The surface of phosphopantetheine adenylyltransferase covered by the binder was a patch of helices and loops, where aromatic and aliphatic side chains lay alongside charged residues and accessible backbone groups. The binder, a miniprotein of 65 residues, met it mainly with its first helix and fourth strand. All structures and binding effects described here were inferred by computation, not observed.

Target sequence: MRTAIFAGSFDPIHNGHLDIIERASKMYDEFTVAVTVNFSKKSLLTPEERIALIGELTKDMPNVKVVRIDGLRADYVNEHEFTADVRSLRNTADFNYEMPIAQGSAYLYNKTETVFLFTDPKWSFLSSTMIKEVASLGGDISEWVPANVLDTVRQKYEK

Starting binder sequence: MSEELKGVAKFIDAVLDISERRGLPVKINMPEVGVFVDGKITYNLDVDITLGDREISTSVTFEAN

Predicted structure:
Amino acid sequence: MRTAIFAGSFDPIHNGHLDIIERASKMYDEFTVAVTVNFSKKSLLTPEERIALIGELTKDMPNVKVVRIDGLRADYVNEHEFTADVRSLRNTADFNYEMPIAQGSAYLYNKTETVFLFTDPKWSFLSSTMIKEVASLGGDISEWVPANVLDTVRQKYEK
Amino acid sequence: MSEELKGVAKFIDAVLDISERRGLPVKINMPEVGVFVDGKITYNLDVDITLGDREISTSVTFEAN
């Protein structure tokens, strides 16, 4: 049985993330999308909101489940013995950031390999940070996020 | 035009629309670095935008056609 985890803040999830989930989930018997929680950072969406949005987007993917991670990612990964820790690469800056992390994970993960997937070029410019900045200023993000995410993000910036 | 660059163009258009609607000054810095490998040129393009007092950025990597 081959299992994978794809972890991130997903604050918010965007079309680049969804593309990775759709492609990677077909490669494994079970695919876990894990919402990581960092209490020291300000987030736009609560962990519950992020889980609910991702759950809606993946409801027709029977091998996908959505979980929350409050503690160390490595502890969760080792406890569940995933086959793969899936990470996405958009550009060379991502590679420069991710490569040393993956090499360090070899000392932390008992049975899990880091696997990289390249983001579809049409989404490679997206980041949750950029999306939030554009949306906070009233910019149009409708092409960059799923419809349920768009509605939720707009509501957060309404006064 | 590459798909990466089409995405960057949409990002820039979104920022310019905000600048126009809000009357905010905009500065766009687009440093580009080409790397020649195996007969091809690969470009790293950073797009750093200052919009009013906000900074918004993205980055793409693409091959020259």

Each design was made by introducing replacements into the best binder so far, the incumbent, and was then compared with it.

With I18H+S59L, the first design was predicted to leave the starting sequence much the better binder. In the binder's helix, Ile18 had rested against the target's Val134, Leu137 and Gly139, while Ser59 in the fourth strand had made a backbone hydrogen bond to the target's Asn91. No reliable bound arrangement emerged for the new design. A polar imidazole may have suited the nonpolar site poorly, although its effect could not be separated from that of the leucine.

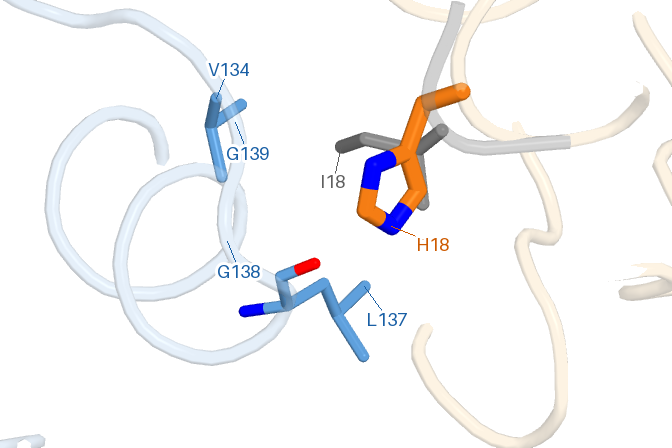
I18H is laid onto the earlier design's pose near the target's Val134, Leu137 and Gly139, with the old side chain gray, the new one orange and target residues blue. In every panel, a dashed line is a polar contact in that particular model; the text goes by what most predictions agree on, which may be fewer bonds.

With I18V+V60D in place, the modelled binder fell far short of the incumbent. Valine shortened the helix side chain that reached the target's Val134 and Leu137, and aspartate put a charge where the binder's Val60 had lain against the target's Phe125. The complex could not be modelled with confidence. Burying a carboxylate against an aromatic ring is generally costly, and the smaller residue at position 18 may have added to the loss.

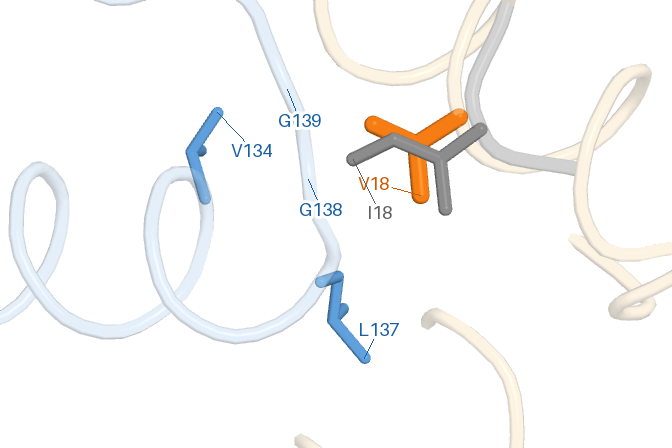
I18V is shown beside the target's Val134, Leu137, Gly138 and Gly139.

The R54I+T58R change sharply decreased predicted affinity. On the binder's fourth strand, Arg54 had formed a salt bridge with the target's Glu133, hydrogen-bonded to Ser136 and leaned on Leu137. The binder's Thr58 had touched the target's Phe125 and bonded to its backbone. The design found no convincing placement. Isoleucine could supply none of arginine's polar interactions, and a long arginine was unlikely to reproduce threonine's close approach to the backbone.

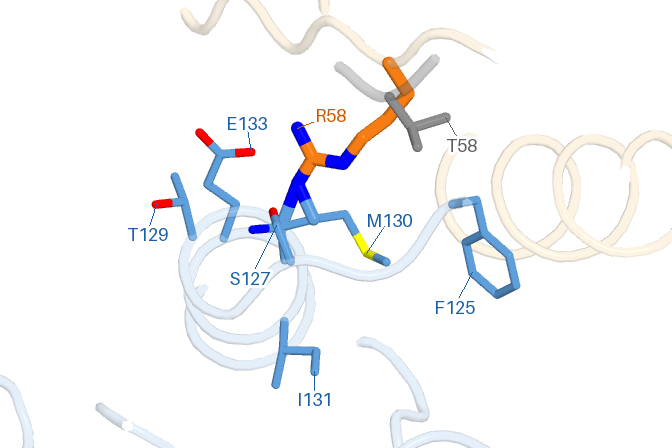
T58R is shown among target residues including Phe125, Ser127, Met130 and Glu133.

Against E3Y+R54L, the incumbent was expected to remain the better binder by a wide margin. Glu3, near the start of the binder's helix, had lain against the target's Pro121 and Lys122, and the fate of a tyrosine there was unclear because the binding mode was uncertain. As in the preceding design, the binder's Arg54 had given way to a hydrocarbon side chain, which suggested, without proving, that its polar bonds mattered.

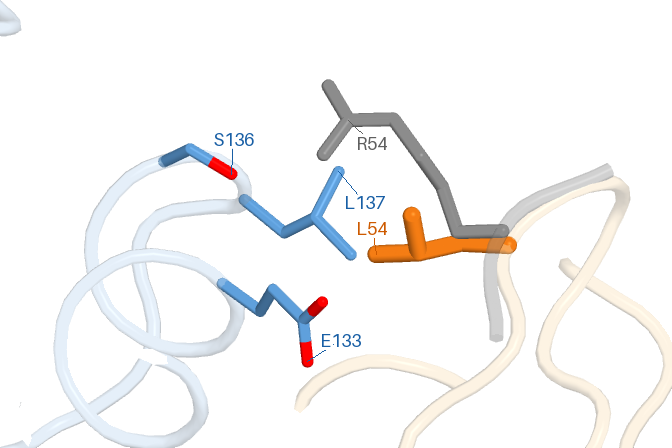
R54L is shown with the target's Glu133, Ser136 and Leu137.

Carrying E4Q+S59Q, the binder was predicted to outbind the incumbent. Its Gln4 lay against the target's Pro121 as the glutamate had, and its Gln59 retained the backbone hydrogen bond to the target's Asn91. These unchanged contacts did not explain the gain. Removing a negative charge or improving strand propensity might have contributed. Both replacements were carried forward in the new incumbent.

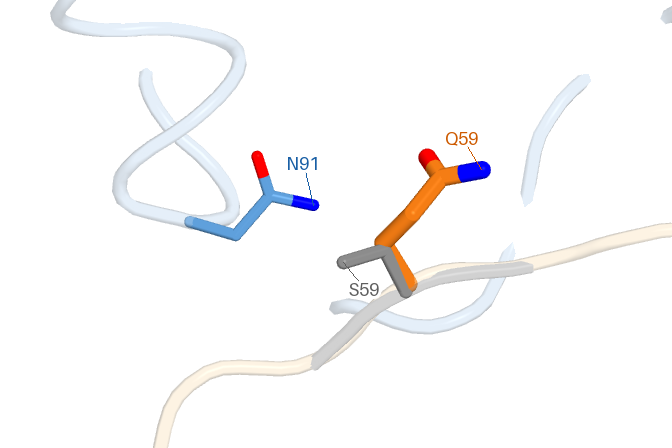
S59Q is shown next to the target's Asn91.

Within the binder's helix, A14Y+I18Y greatly lowered the computed affinity. The binder's small Ala14 had fitted against the target's Trp144, and Ile18, a turn farther on, had covered the target's Val134, Leu137 and Gly139. No trustworthy complex was obtained, plausibly because two phenolic rings were too bulky for a helix face lying so close to the target.

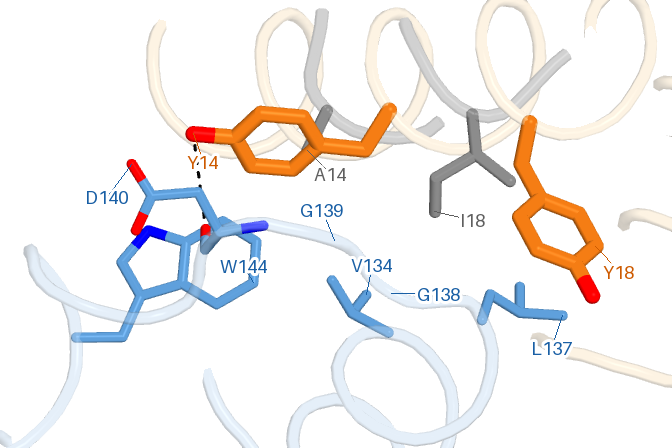
A14Y+I18Y is shown with target residues including Val134, Leu137, Gly139 and Trp144.

The design bearing N44D+I56L was predicted roughly to match the incumbent. In the binder's third strand, Asp44 preserved the asparagine's hydrogen bond and packing with the target's Thr92. In the fourth, Leu56 kept the isoleucine's contact with the target's Glu133 and also reached Val134. These exchanges between residues of similar size seemed tolerated, but the pair was not adopted.

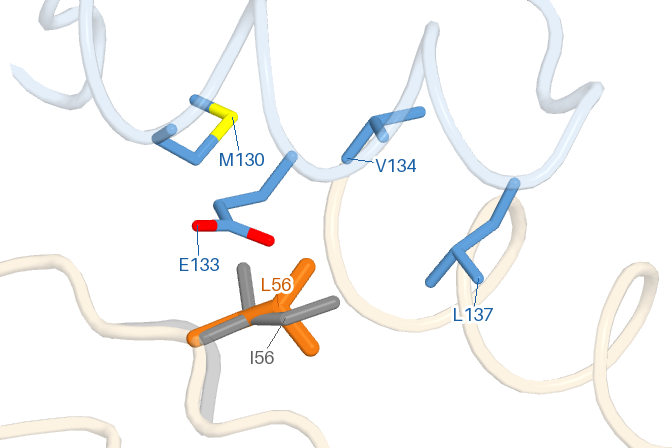
I56L is shown beside the target's Met130, Glu133, Val134 and Leu137.

With F11W+T61R in place, the binder appeared in the prediction to be far weaker than the incumbent. Phe11 of the binder's helix had nestled among the target's Phe125, Met130, Val134 and Trp144. Thr61 of its fourth strand had touched the target's Asn91 and Thr92, bonding to the latter's backbone. The design could not be placed reliably, and either enlarged side chain could have spoiled a close fit.

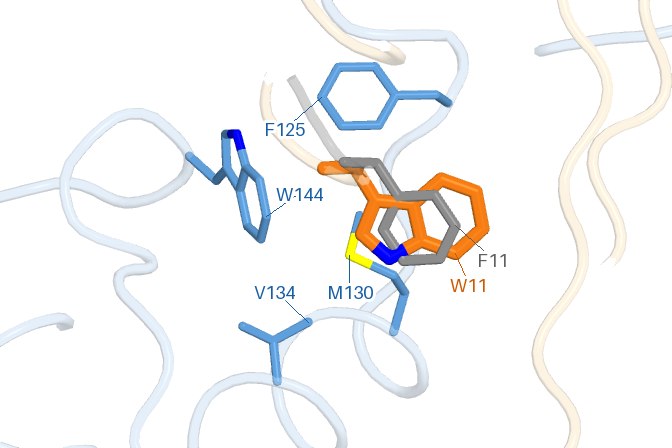
F11W is shown among the target's Phe125, Met130, Val134 and Trp144.

The F11A+Q59H change caused a large fall in expected affinity. Alanine removed the binder's ring from the hydrophobic cluster around the target's Phe125 and Met130, and no well-defined complex remained. The lost ring seemed the likelier cause, since binder position 59 had engaged the target's Asn91 through a backbone bond, but histidine was not tested alone.

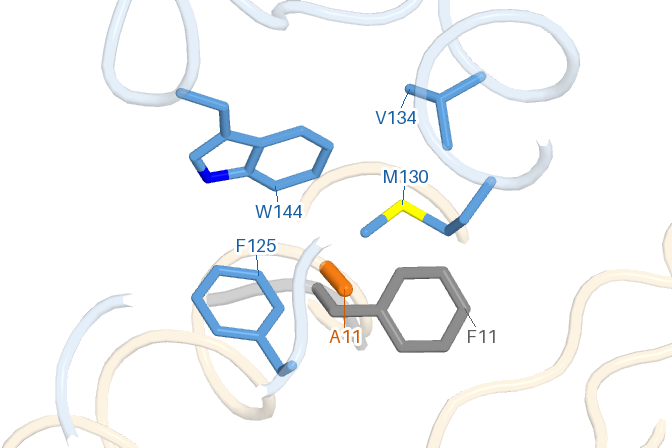
F11A is laid onto the earlier design's pose beside the target's Phe125, Met130, Val134 and Trp144.

Set against G7M+S57L, the incumbent was computed to be far the stronger binder. Gly7 in the binder's helix had only grazed the target's Phe125, and Ser57 in its fourth strand had scarcely reached the target's Met130. With larger side chains, the binder had no dependable position on the target. Sparse contact need not mean spare room, and the glycine may have allowed the helix to approach closely.

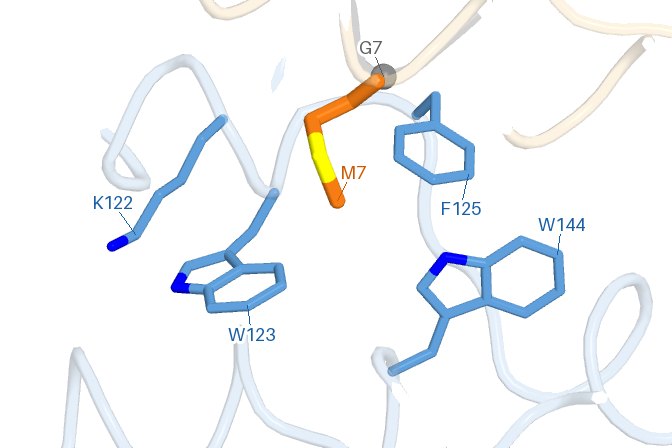
G7M is shown with the target's Lys122, Trp123, Phe125 and Trp144.

With F11V+V60I, the modelled binder underperformed the incumbent. Its Val11 still touched the target's Phe125, Met130 and Trp144 but no longer reached Val134, while its Ile60 stayed against Phe125. Elsewhere, the binder's Ile56 gained contact with the target's Val134, and its Ala14 parted from Trp144. A small branched residue apparently replaced the phenyl ring only in part, though the isoleucine may have shared the cost.

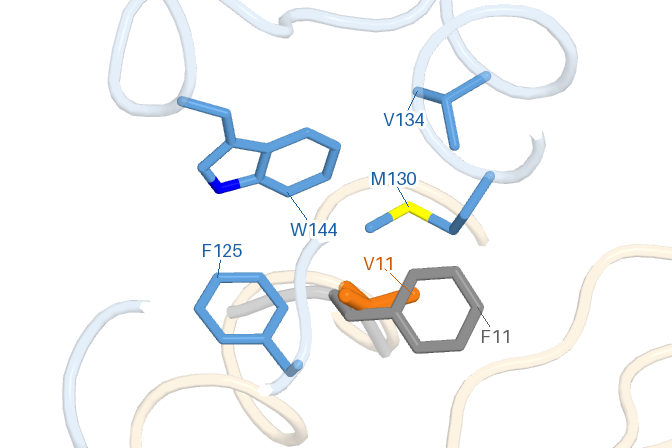
F11V is shown against the target's Phe125, Met130, Val134 and Trp144.

The R22K+N44D change increased the binder's predicted affinity. Lys22 in its helix remained against the target's Leu137 but lacked the arginine's hydrogen bond to that residue's backbone. The binder's Asp44 again preserved the interactions with the target's Thr92. The contacts offered no clear reason for the improvement, and N44D had earlier belonged to a neutral pair, so neither replacement could be credited alone. This design became the incumbent.

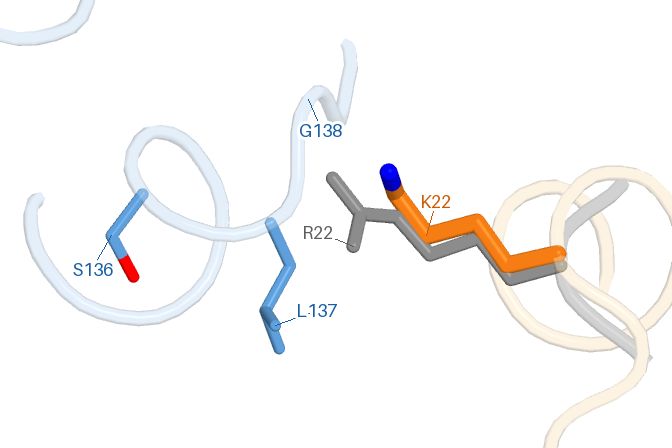
R22K is shown beside the target's Ser136, Leu137 and Gly138.

Introducing R54L+Q59D was predicted to leave the incumbent much the better binder. The binder's Leu54 touched the target's Glu133 and Leu137, but the salt bridge and the hydrogen bond to Ser136 were gone. Its Asp59 kept the backbone bond to the target's Asn91, and its Leu51 newly met Leu137. Nonpolar contact seemed a poor substitute for arginine's polar bonds, although aspartate, which is seldom favorable in a strand, may also have hurt.

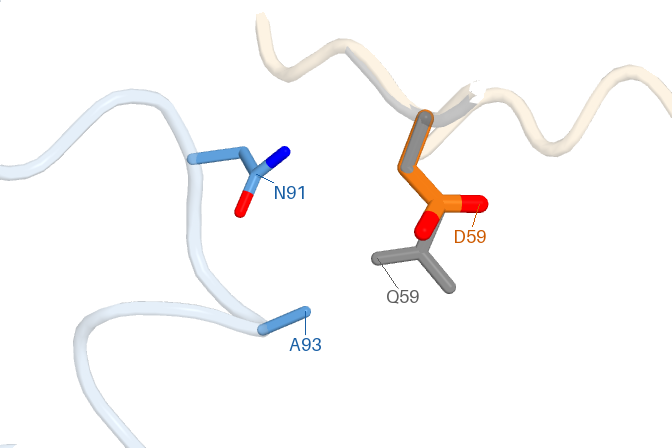
Q59D is shown with the target's Asn91 and Ala93.

With K10Y+F11M in its helix, the binder was expected to fall well below the incumbent. Its Lys10 had formed a salt bridge with the target's Glu143, whereas tyrosine merely brushed Trp144. Its Met11 retained the target's Phe125 and Met130 but lost Val134 and Trp144. The binder's Leu51 gained contact with the target's Leu137, apparently too little to offset a missing charge pair and a less complete hydrophobic fit in so large a decline.

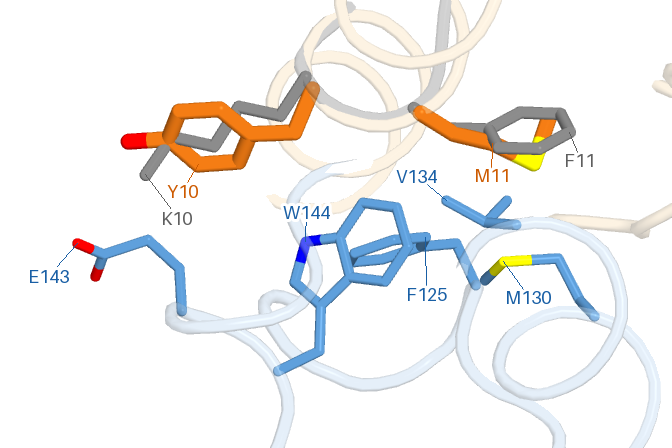
K10Y+F11M is shown with the target's Phe125, Met130, Val134, Glu143 and Trp144.

Within the binder, A9K+V37Y raised the computed affinity. Neither position 9 in the helix nor position 37 in the second strand made persistent contact with the target, before or after. The binder's Thr61 did gain a further hydrogen bond to the target's Thr92. An indirect effect on the fold or its seating was possible, but the cause remained unresolved. Both replacements passed into the new incumbent.

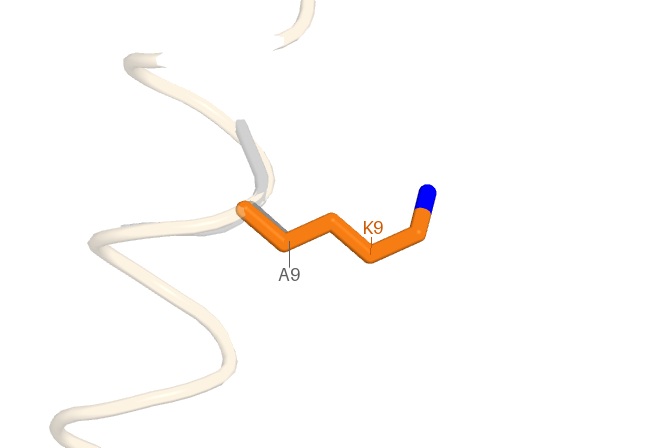
A9K is shown with no target residue near enough to be drawn.

Compared with Q4N+T58V, the incumbent was predicted to bind far better. The binder's Asn4 stayed against the target's Pro121 and added a hydrogen bond to Ser124. Its Val58 touched the target's Phe125 and Met130 but, with a methyl in place of threonine's hydroxyl, lost the bond to the Phe125 backbone. The binder's Thr61 also lost its recently acquired bond to Thr92. The hydroxyl at position 58 thus seemed more valuable than the added contacts, though it was not tested in isolation.

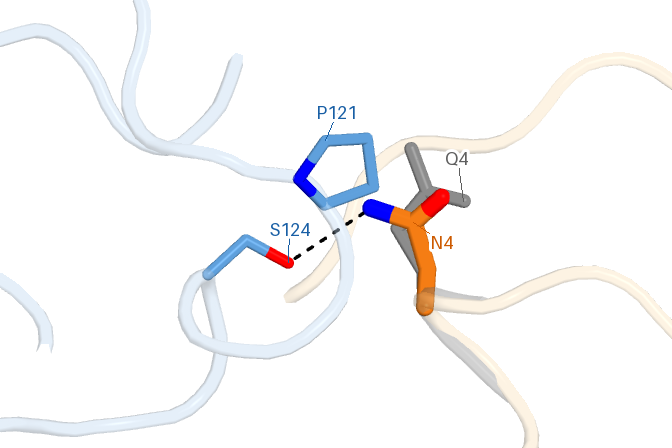
Q4N is shown beside the target's Pro121 and Ser124.

With G23K+I56L in place, the modelled binder was about level with the incumbent. Its loop position 23 had no lasting contact with the target as either residue. Its Leu56 kept the target's Glu133 and traded Met130 for Val134, apparently an even exchange of nonpolar partners. The incumbent was retained.

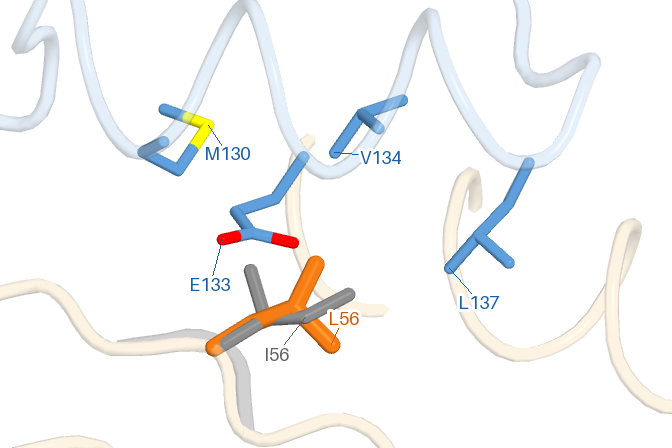
I56L is shown among the target's Met130, Glu133, Val134 and Leu137.

The N29S+Q59E change left predicted affinity essentially unaltered and was not kept. Position 29 in the binder's first strand had no consistent target partner either way, and its Glu59 maintained the backbone bond to the target's Asn91. That a negative charge was tolerated here strengthened the suspicion that R54L+Q59D had suffered mainly from losing the arginine.

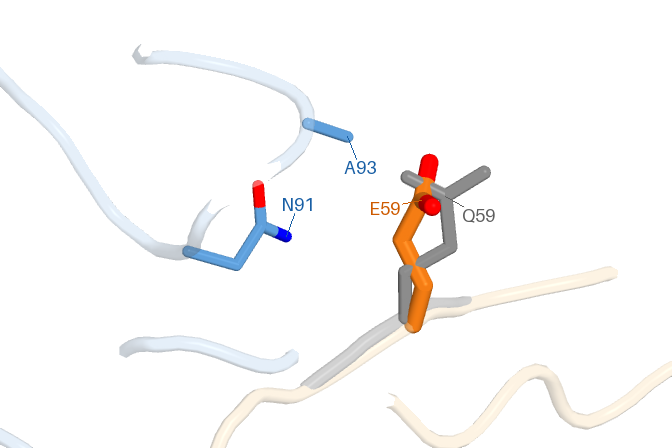
Q59E is shown next to the target's Asn91 and Ala93.

The best design overall combined E4Q+S59Q, R22K+N44D and A9K+V37Y. It was predicted to bind far better than the starting sequence, and its interface was modelled with confidence.

Final binder sequence: MSEQLKGVKKFIDAVLDISERKGLPVKINMPEVGVFYDGKITYDLDVDITLGDREISTQVTFEAN

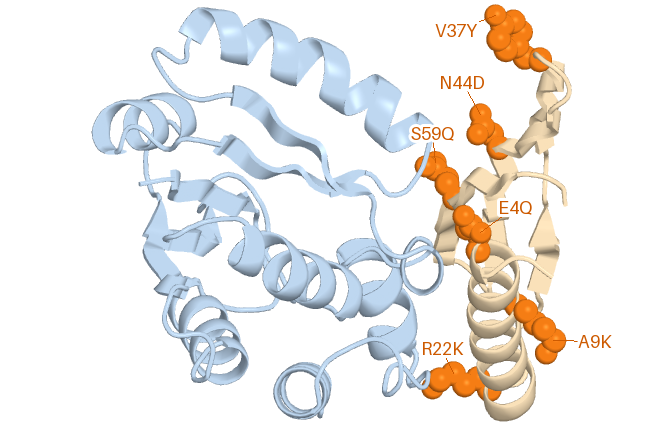
The whole final complex is shown with the target pale blue, the binder pale orange and the side chains that differ from the start as orange spheres.

The predictions favored a binder with a closely fitted nonpolar center and specific polar bonds around it, although replacements always came in pairs and the role of each residue remained an inference. On the binder's helix, this meant Phe11 against the target's Phe125, Met130 and Val134, a small Ala14 against Trp144, and an aliphatic Ile18 against Leu137 and Gly139. On its fourth strand, it meant valine at position 60 and either isoleucine or leucine at position 56. The favored polar residues of the binder were Lys10 and Arg54, paired with the target's Glu143 and Glu133, and Thr58 and Thr61, bonded to the target's backbone at Phe125 and Thr92.

Binder position 44 accepted asparagine or aspartate, and position 59 accepted serine, glutamine or glutamate. The predictions disfavored designs that replaced Phe11, crowded positions 7, 14 or 18, put a charge at position 60, or removed the polar groups of Lys10, Arg54 or Thr58. The predicted gains came from modest polar exchanges at the margins and from positions outside the interface, with the central residues left in place.